# Designing a nanobody against a muconolactone isomerase domain

The target, a muconolactone isomerase domain-containing protein from Alphaproteobacteria: MQFVIFGKFNDKYAAMSPSEQKSGIEAEWAKSREYYSRGYLRAIWLFENDEGIMSLFDAESRDHMEMLLAGYPGMQQGFVTAEIRGIEPYSGFFPELAK

The starting binder, a nanobody (VHH): EVQLLESGGGLVQPGGSLRLSCAASGRVDSNWDVAWFRQAPGKERELVSEISGDGDITYADSVKGRFTISRDNSKNTLYLQMNSLKPEDTAVYYCNAERYFNFRRLDYWGQGTLVTVSS

The site combines a helical stretch of the target, from Pro18 to Trp29, with strand residues Phe9, Leu46 and Ile53 and a loop bearing Phe47 and Asp50. The binder's CDR3, including residues 99 to 105, spans these elements. Its Asn31 in CDR1 rests on target Pro18, and its Asp54 in CDR2 hydrogen-bonds to target Ser19. Numbering is sequential along each chain and follows no antibody scheme.

All structures and binding outcomes here are computed, not measured. Mutations are always on the binder, and each mutant is built from and compared with the reference, the best design so far.

## CDR2 and the middle of CDR3

Gly53→Arg on the binder: predicted binding is far down against the reference. Gly53 only grazes target Pro18, and the mutant has no reliable bound structure to inspect. Glycine takes little room and permits unusual backbone angles, so arginine may crowd the target or distort CDR2.

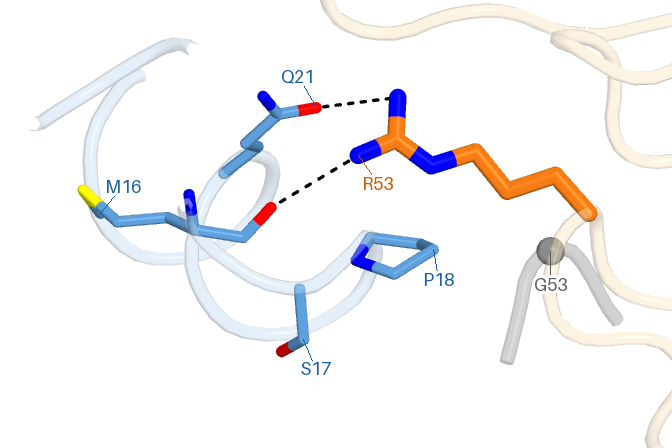
Gly53→Arg near target Ser17, Pro18 and Gln21, with the old side chain gray, the new one orange and target residues blue. Only one of the repeated predictions is pictured each time, with dashes for its possible hydrogen bonds; the text goes by what most predictions agree on, which may be fewer bonds.

I'd call Ser52→Asp + Phe101→His neutral for predicted binding. Asp52 comes just within reach of target Ser19, while His101 gives up phenylalanine's packing on target Asp50 and brushes Tyr13 and Ile25. Hydrogen bonds from binder Asn102 to the target's Asp50 backbone and from the binder's Phe103 backbone to target Trp29 also disappear. The contacts don't explain why these losses cost so little. The reference stays.

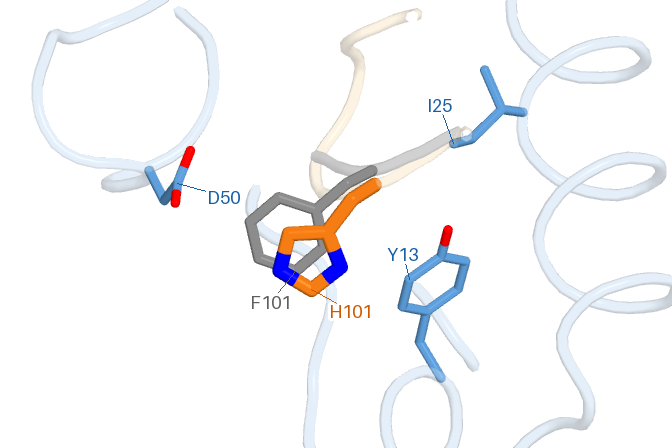
Phe101→His with target Tyr13, Ile25 and Asp50.

## CDR3 from the helix to the Asp50 loop

If Arg27→Lys + Tyr100→Asn is applied, binding is expected to go down. Position 27 makes no lasting contact with either residue. Tyr100 lies against target Lys22, Ile25, Glu26 and Trp29, whereas the smaller Asn100 misses Glu26. Binder Phe101 also loses its packing on target Asp50, and Asn102 its hydrogen bond there. A small polar amide probably covers this partly greasy helix face poorly.

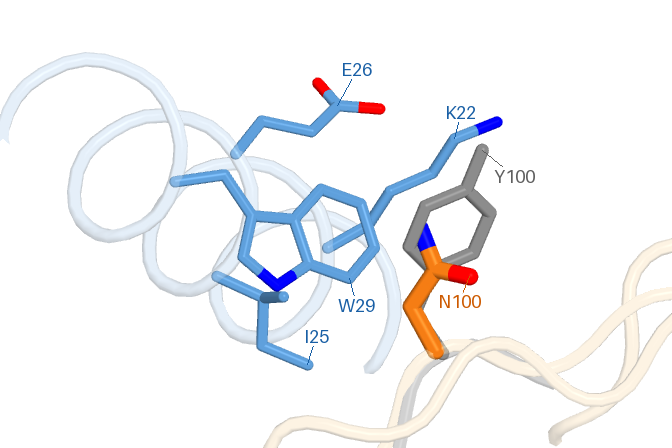
Tyr100→Asn with target Lys22, Ile25, Glu26 and Trp29.

What is modeled next is Arg27→Ile + Arg104→Ser, and it appears to impair binding. Position 27 again stays clear of the target. Arg104 lies along target Leu46, hydrogen-bonds to the Phe47 backbone and forms a salt bridge with Asp50. Serine is too short and uncharged to do these jobs, which likely outweighs a new contact between binder Phe103 and target Val80.

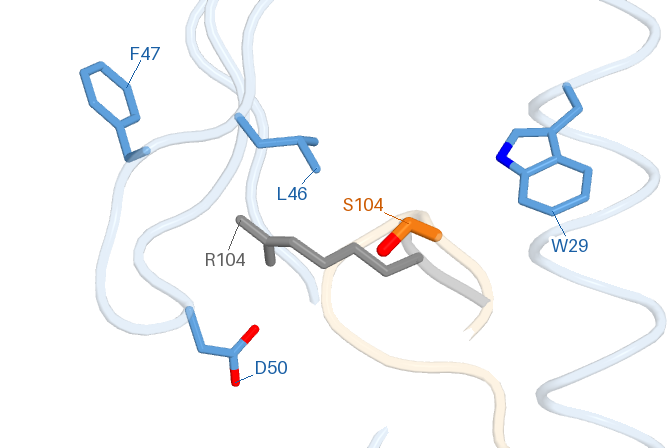
Arg104→Ser with target Trp29, Leu46, Phe47 and Asp50.

If I had to sum up the prediction for Arg27→His + Asn102→Leu in a word, it'd be worse. His27 finds no steady partner. Leu102 still packs on target Asp50, but its side chain cannot make asparagine's hydrogen bond to that backbone, and binder Arg104 loses its bond to target Phe47. The target loop seems to prefer a polar neighbor.

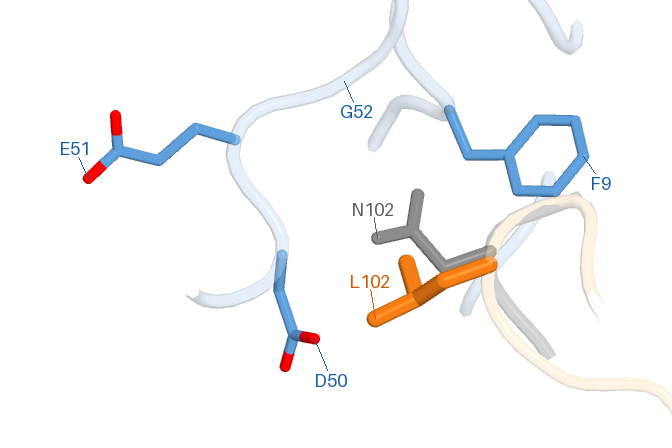
Asn102→Leu with target Phe9, Asp50, Glu51 and Gly52.

Versus the reference, Arg99→Asp is predicted to bind far worse. Arg99 hydrogen-bonds to target Gln21, and with aspartate no convincing complex forms in the model. The shorter side chain, opposite in charge, presumably cannot replace that bond. The starting design remains the reference.

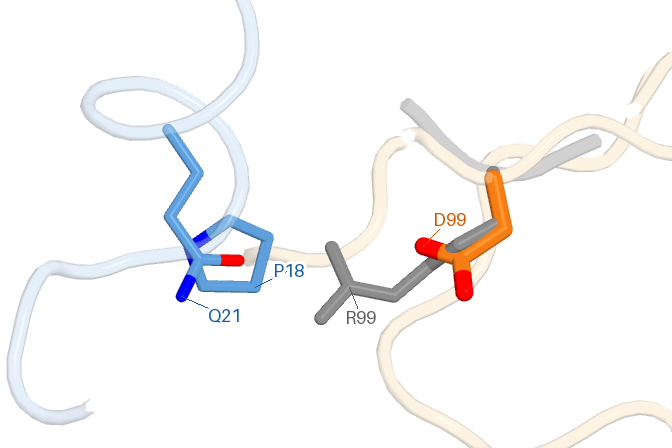
Arg99→Asp with target Pro18 and Gln21.

## The strand surface and the Ser19 patch

Arg27→Asn + Tyr100→Ile + Phe103→Tyr on the binder: predicted binding is up, and all three mutations enter the reference. Asn27 stays out of contact, and Ile100 covers the same helix residues as tyrosine did. Tyr103 keeps target Phe9 and Ile53 and adds Leu46, while giving up Lys8 and the bond to Trp29. Binder Phe101 leaves target Asp50, and Asn102 trades its bond to the Asp50 backbone for one from its own backbone to target Tyr13. The loop may sit better overall, but no single mutation can take the credit.

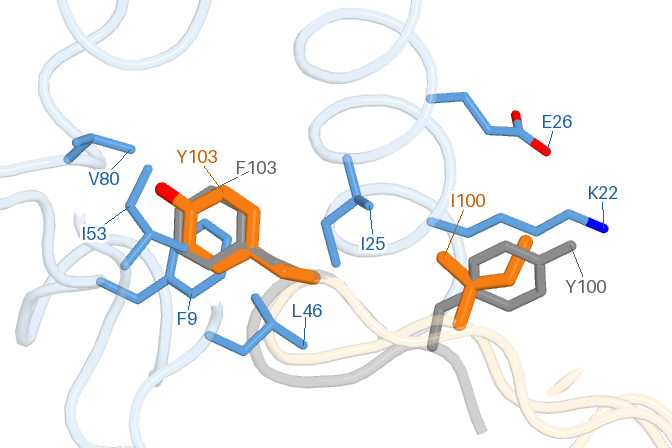
Tyr100→Ile and Phe103→Tyr with target Phe9, Lys22, Ile25, Glu26, Leu46 and Ile53.

I'd call Asp33→Asn + Tyr103→Thr a loser for predicted binding. Asp33 forms a salt bridge with target Lys22, which neutral Asn33 hardly reaches. Thr103 retains the strand contacts, adds target Ile25 and hydrogen-bonds to Trp29, but it offers much less nonpolar surface than a ring. The lost charge, the lost bulk or both could be responsible.

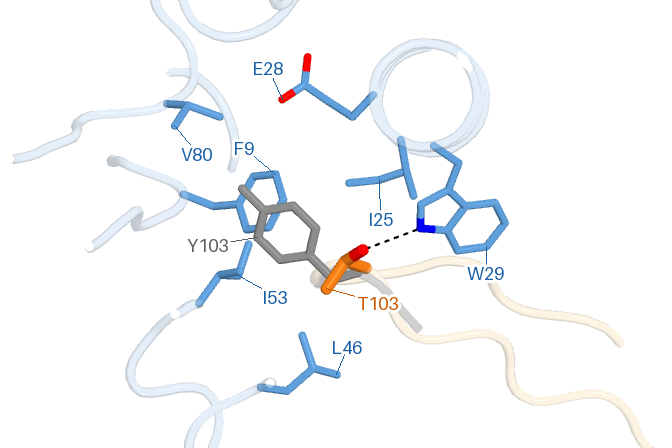
Tyr103→Thr with target Phe9, Ile25, Trp29, Leu46 and Ile53.

If Ser52→Thr + Asp54→Ala is applied, binding is expected to fall sharply. In the reference, Ser52 only skims target Ser19, whereas Asp54 hydrogen-bonds to Ser17 and to both the side chain and backbone of Ser19. The mutant cannot be placed reliably. Carboxylates suit the hydroxyls and free backbone NH groups at the start of a helix, so losing Asp54 is the likelier cause.

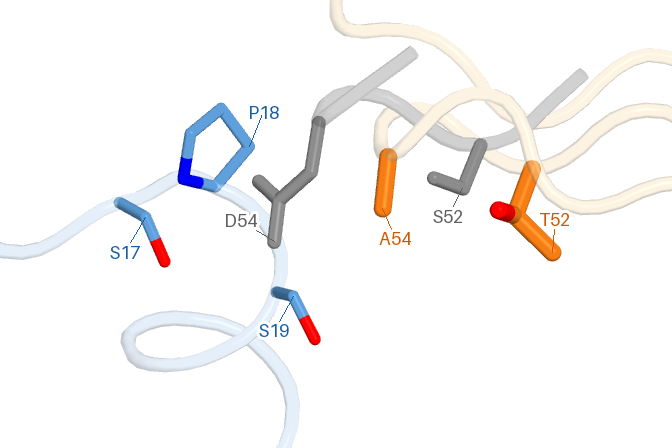
Ser52→Thr and Asp54→Ala with target Ser17, Pro18 and Ser19.

Here we model Ser52→Asp + Tyr103→Trp, and it appears to enhance binding. Asp52, like serine, makes only a glancing contact with target Ser19. Trp103 keeps target Phe9, Leu46 and Ile53 and extends to Lys8, Gly52 and Val80. The larger indole plausibly fills this hydrophobic surface better, though its effect is not isolated. Both mutations are carried forward.

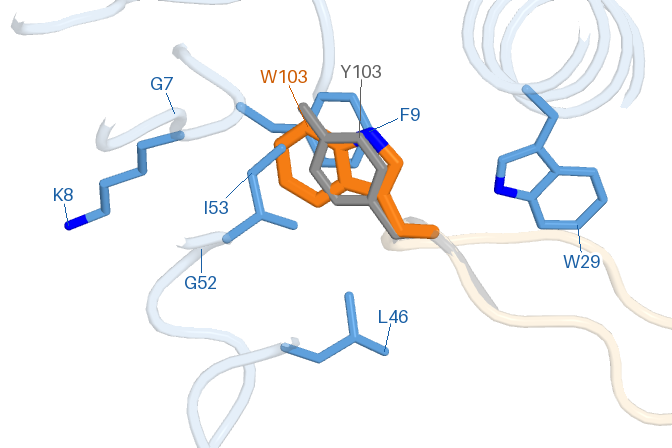
Tyr103→Trp with target Lys8, Phe9, Leu46, Gly52 and Ile53.

## Polar contacts around the site

The prediction for Asp54→Glu + Ile100→Leu + Arg104→Glu, in brief, is much worse. No trustworthy complex emerges, so we can reason only from the old contacts. Glu104 would put a negative charge where arginine pairs with target Asp50, an obvious suspect. The longer Glu54 might also overshoot target Ser17 and Ser19, and Leu100 might fit the helix differently.

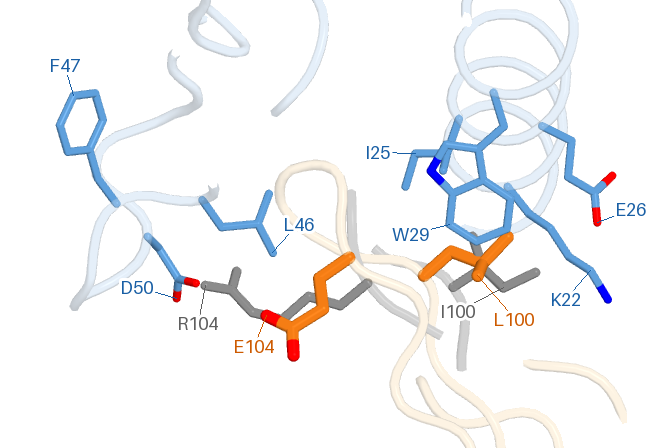
Ile100→Leu and Arg104→Glu with target Lys22, Ile25, Trp29, Leu46, Phe47 and Asp50.

Versus the reference, Asp52→Thr + Gly53→Ala is predicted to bind worse. Ala53 now packs on target Pro18, while Thr52 drifts out of contact. Binder Asp54 loses its bonds to target Ser17 and the Ser19 backbone, and binder Arg99 loses target Gln21. Even a methyl group at 53 may displace this polar network, which would fit the arginine result, though Thr52 could contribute.

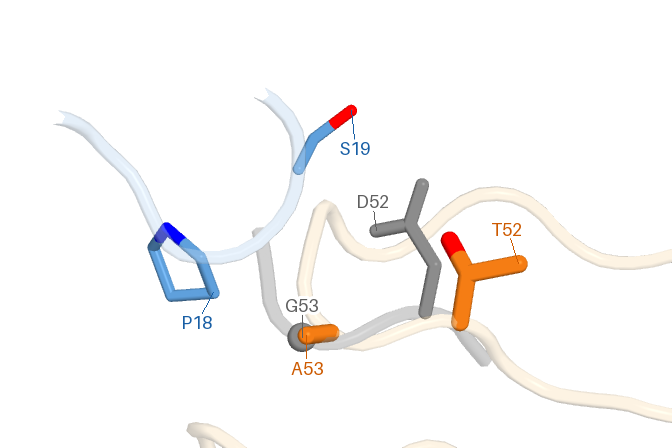
Asp52→Thr and Gly53→Ala with target Pro18 and Ser19.

Phe101→His on the binder: predicted binding is up, and this mutant becomes the reference. Phe101 by now only brushes target Tyr13 and Ile25. His101 packs on Tyr13 and hydrogen-bonds to both Tyr13 and Gln21, so a flat ring with polar nitrogens seems well matched to this spot. Histidine made no such bonds in the earlier, neutral mutant, which suggests that it depends on neighbors such as Ile100 and Trp103.

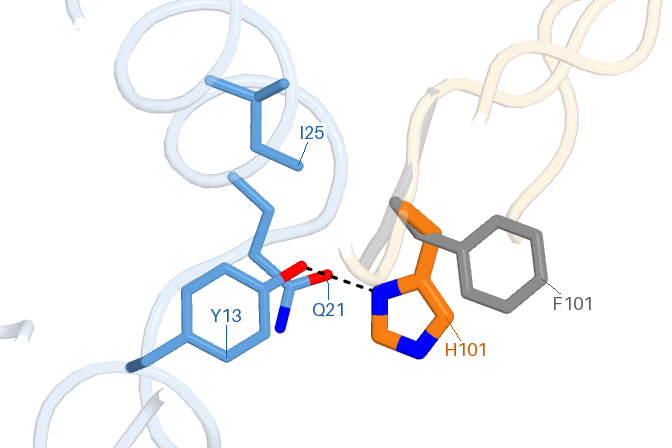
Phe101→His with target Tyr13, Gln21 and Ile25.

I'd call Asp52→Tyr + Glu98→Thr + His101→Gln a heavy loser for predicted binding. In the current reference, Asp52 hydrogen-bonds to target Ser19, Glu98 forms a salt bridge with Lys22, and His101 engages Tyr13 and Gln21. The mutant disturbs all of these positions and yields no dependable bound model, so the blame cannot be divided.

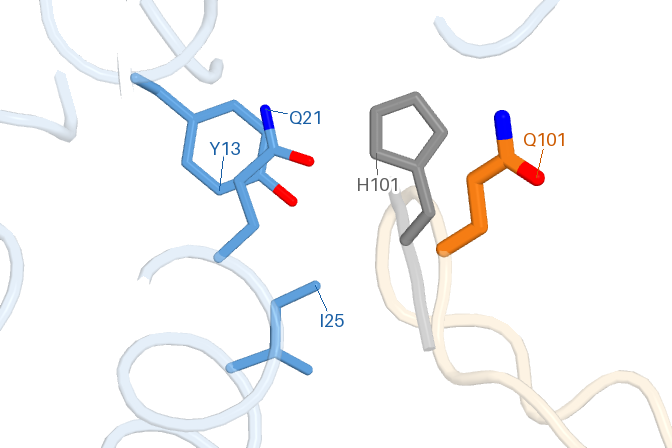
His101→Gln with target Tyr13, Gln21 and Ile25.

If Asn31→Tyr + Asp52→Gly is applied, binding is expected to go down. Tyr31 rests on target Pro18 as asparagine did, with no new partner to show for its size. Gly52 loses the hydrogen bond to target Ser19, and binder Asp54 loses its bond to Ser17. Asp52 may therefore help hold CDR2 in position as well as making its own contact.

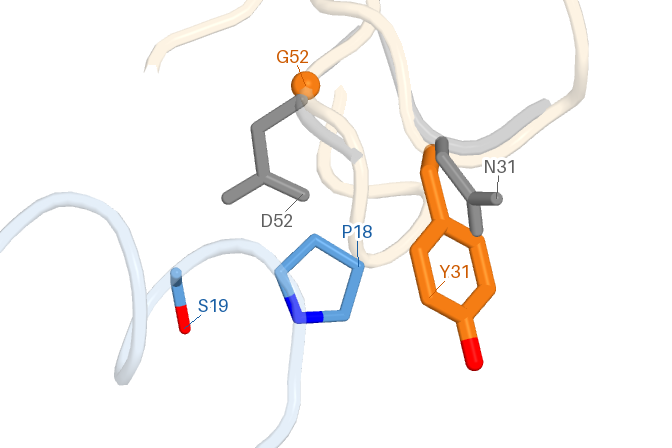
Asn31→Tyr and Asp52→Gly with target Pro18 and Ser19.

## The tip of CDR3

The next mutant modeled is Ile100→Tyr + Trp103→Phe, and it appears to impair binding severely. Both positions return to their starting residues. Tyr100 gains a hydrogen bond to target Glu26, and Phe103 touches Lys8 but falls short of Val80. Further away, binder Asp52, Asp54 and His101 lose bonds to target Ser19, Ser17 and Tyr13, respectively. Isoleucine and tryptophan together seem to seat the binder so that those bonds can form.

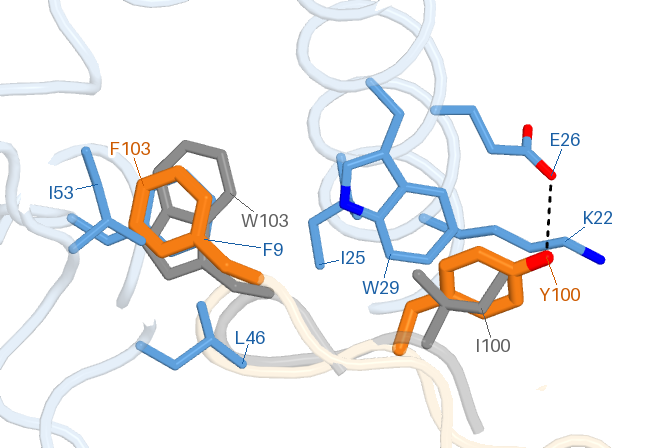
Ile100→Tyr and Trp103→Phe with target Phe9, Ile25, Glu26, Trp29, Leu46 and Ile53.

Summed up briefly, the prediction for Asn102→Ile is far worse. Isoleucine keeps the backbone bond to target Tyr13 and adds packing on Phe9 and Tyr13, but it loses asparagine's hydrogen bond to Asp50. This lone mutation agrees with the leucine result: a hydrocarbon against that carboxylate probably leaves a polar group unsatisfied, and extra packing does not compensate.

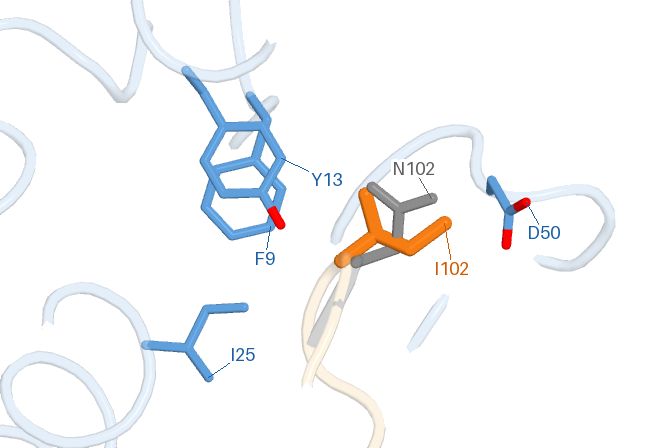
Asn102→Ile with target Phe9, Tyr13, Ile25 and Asp50.

Versus the reference, Asn102→Ser + Trp103→Tyr is predicted to bind worse. Ser102 keeps the backbone bond to target Tyr13 and touches Phe9, but it no longer reaches Asp50. Tyr103 gains a hydrogen bond to target Glu28 and loses Val80. Polarity at 102 may be insufficient without asparagine's length, although the smaller ring could also account for the drop.

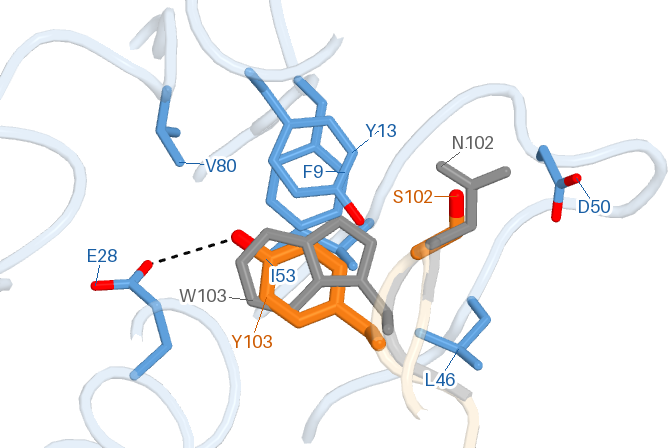
Asn102→Ser and Trp103→Tyr with target Phe9, Tyr13, Glu28, Leu46, Asp50 and Val80.

## What this target wants from a binder

The best design carries Arg27→Asn + Ser52→Asp + Tyr100→Ile + Phe101→His + Phe103→Trp. It is predicted to bind far better than the starting nanobody, with a confidently modeled interface.

Its sequence: EVQLLESGGGLVQPGGSLRLSCAASGNVDSNWDVAWFRQAPGKERELVSEIDGDGDITYADSVKGRFTISRDNSKNTLYLQMNSLKPEDTAVYYCNAERIHNWRRLDYWGQGTLVTVSS

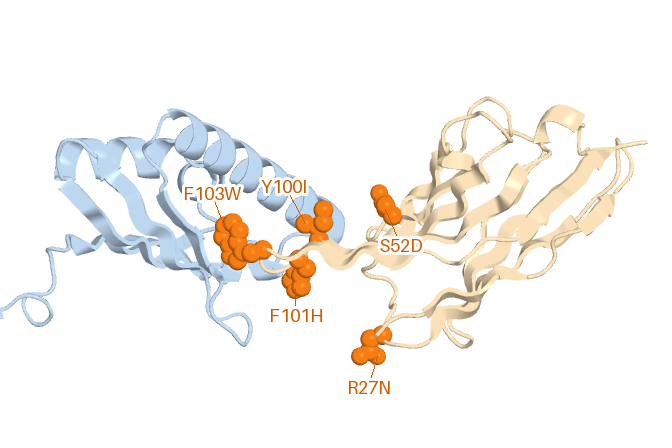
The final complex, with the target pale blue, the binder pale orange and side chains that differ from the start as orange spheres.

The predictions favor a CDR3 with a large aromatic, Trp103, on target Phe9, Leu46, Ile53 and Val80, and a compact hydrophobe, Ile100, against the helix at Ile25 and Trp29. Between them, binder His101 supplies a polar ring for target Tyr13 and Gln21, and Asn102 an amide for target Asp50. Long, basic side chains flank these positions, with binder Arg99 reaching target Gln21 and Arg104 reaching the Phe47 backbone and Asp50.

Elsewhere, the models favor acids: binder Asp33 and Glu98 opposite target Lys22, and binder Asp52 and Asp54 at the target's Ser17 and Ser19 patch, with Gly53 between them. Binder position 27 makes no steady contact in any form tried.

The predictions argue against bulk at binder position 53, acids at 99 or 104, hydrophobes at 102, smaller side chains at 103 and removal of the interface carboxylates. The firmest warnings, each from a lone mutation, concern Arg53, Asp99 and Ile102, while the rest are inferred from combined changes.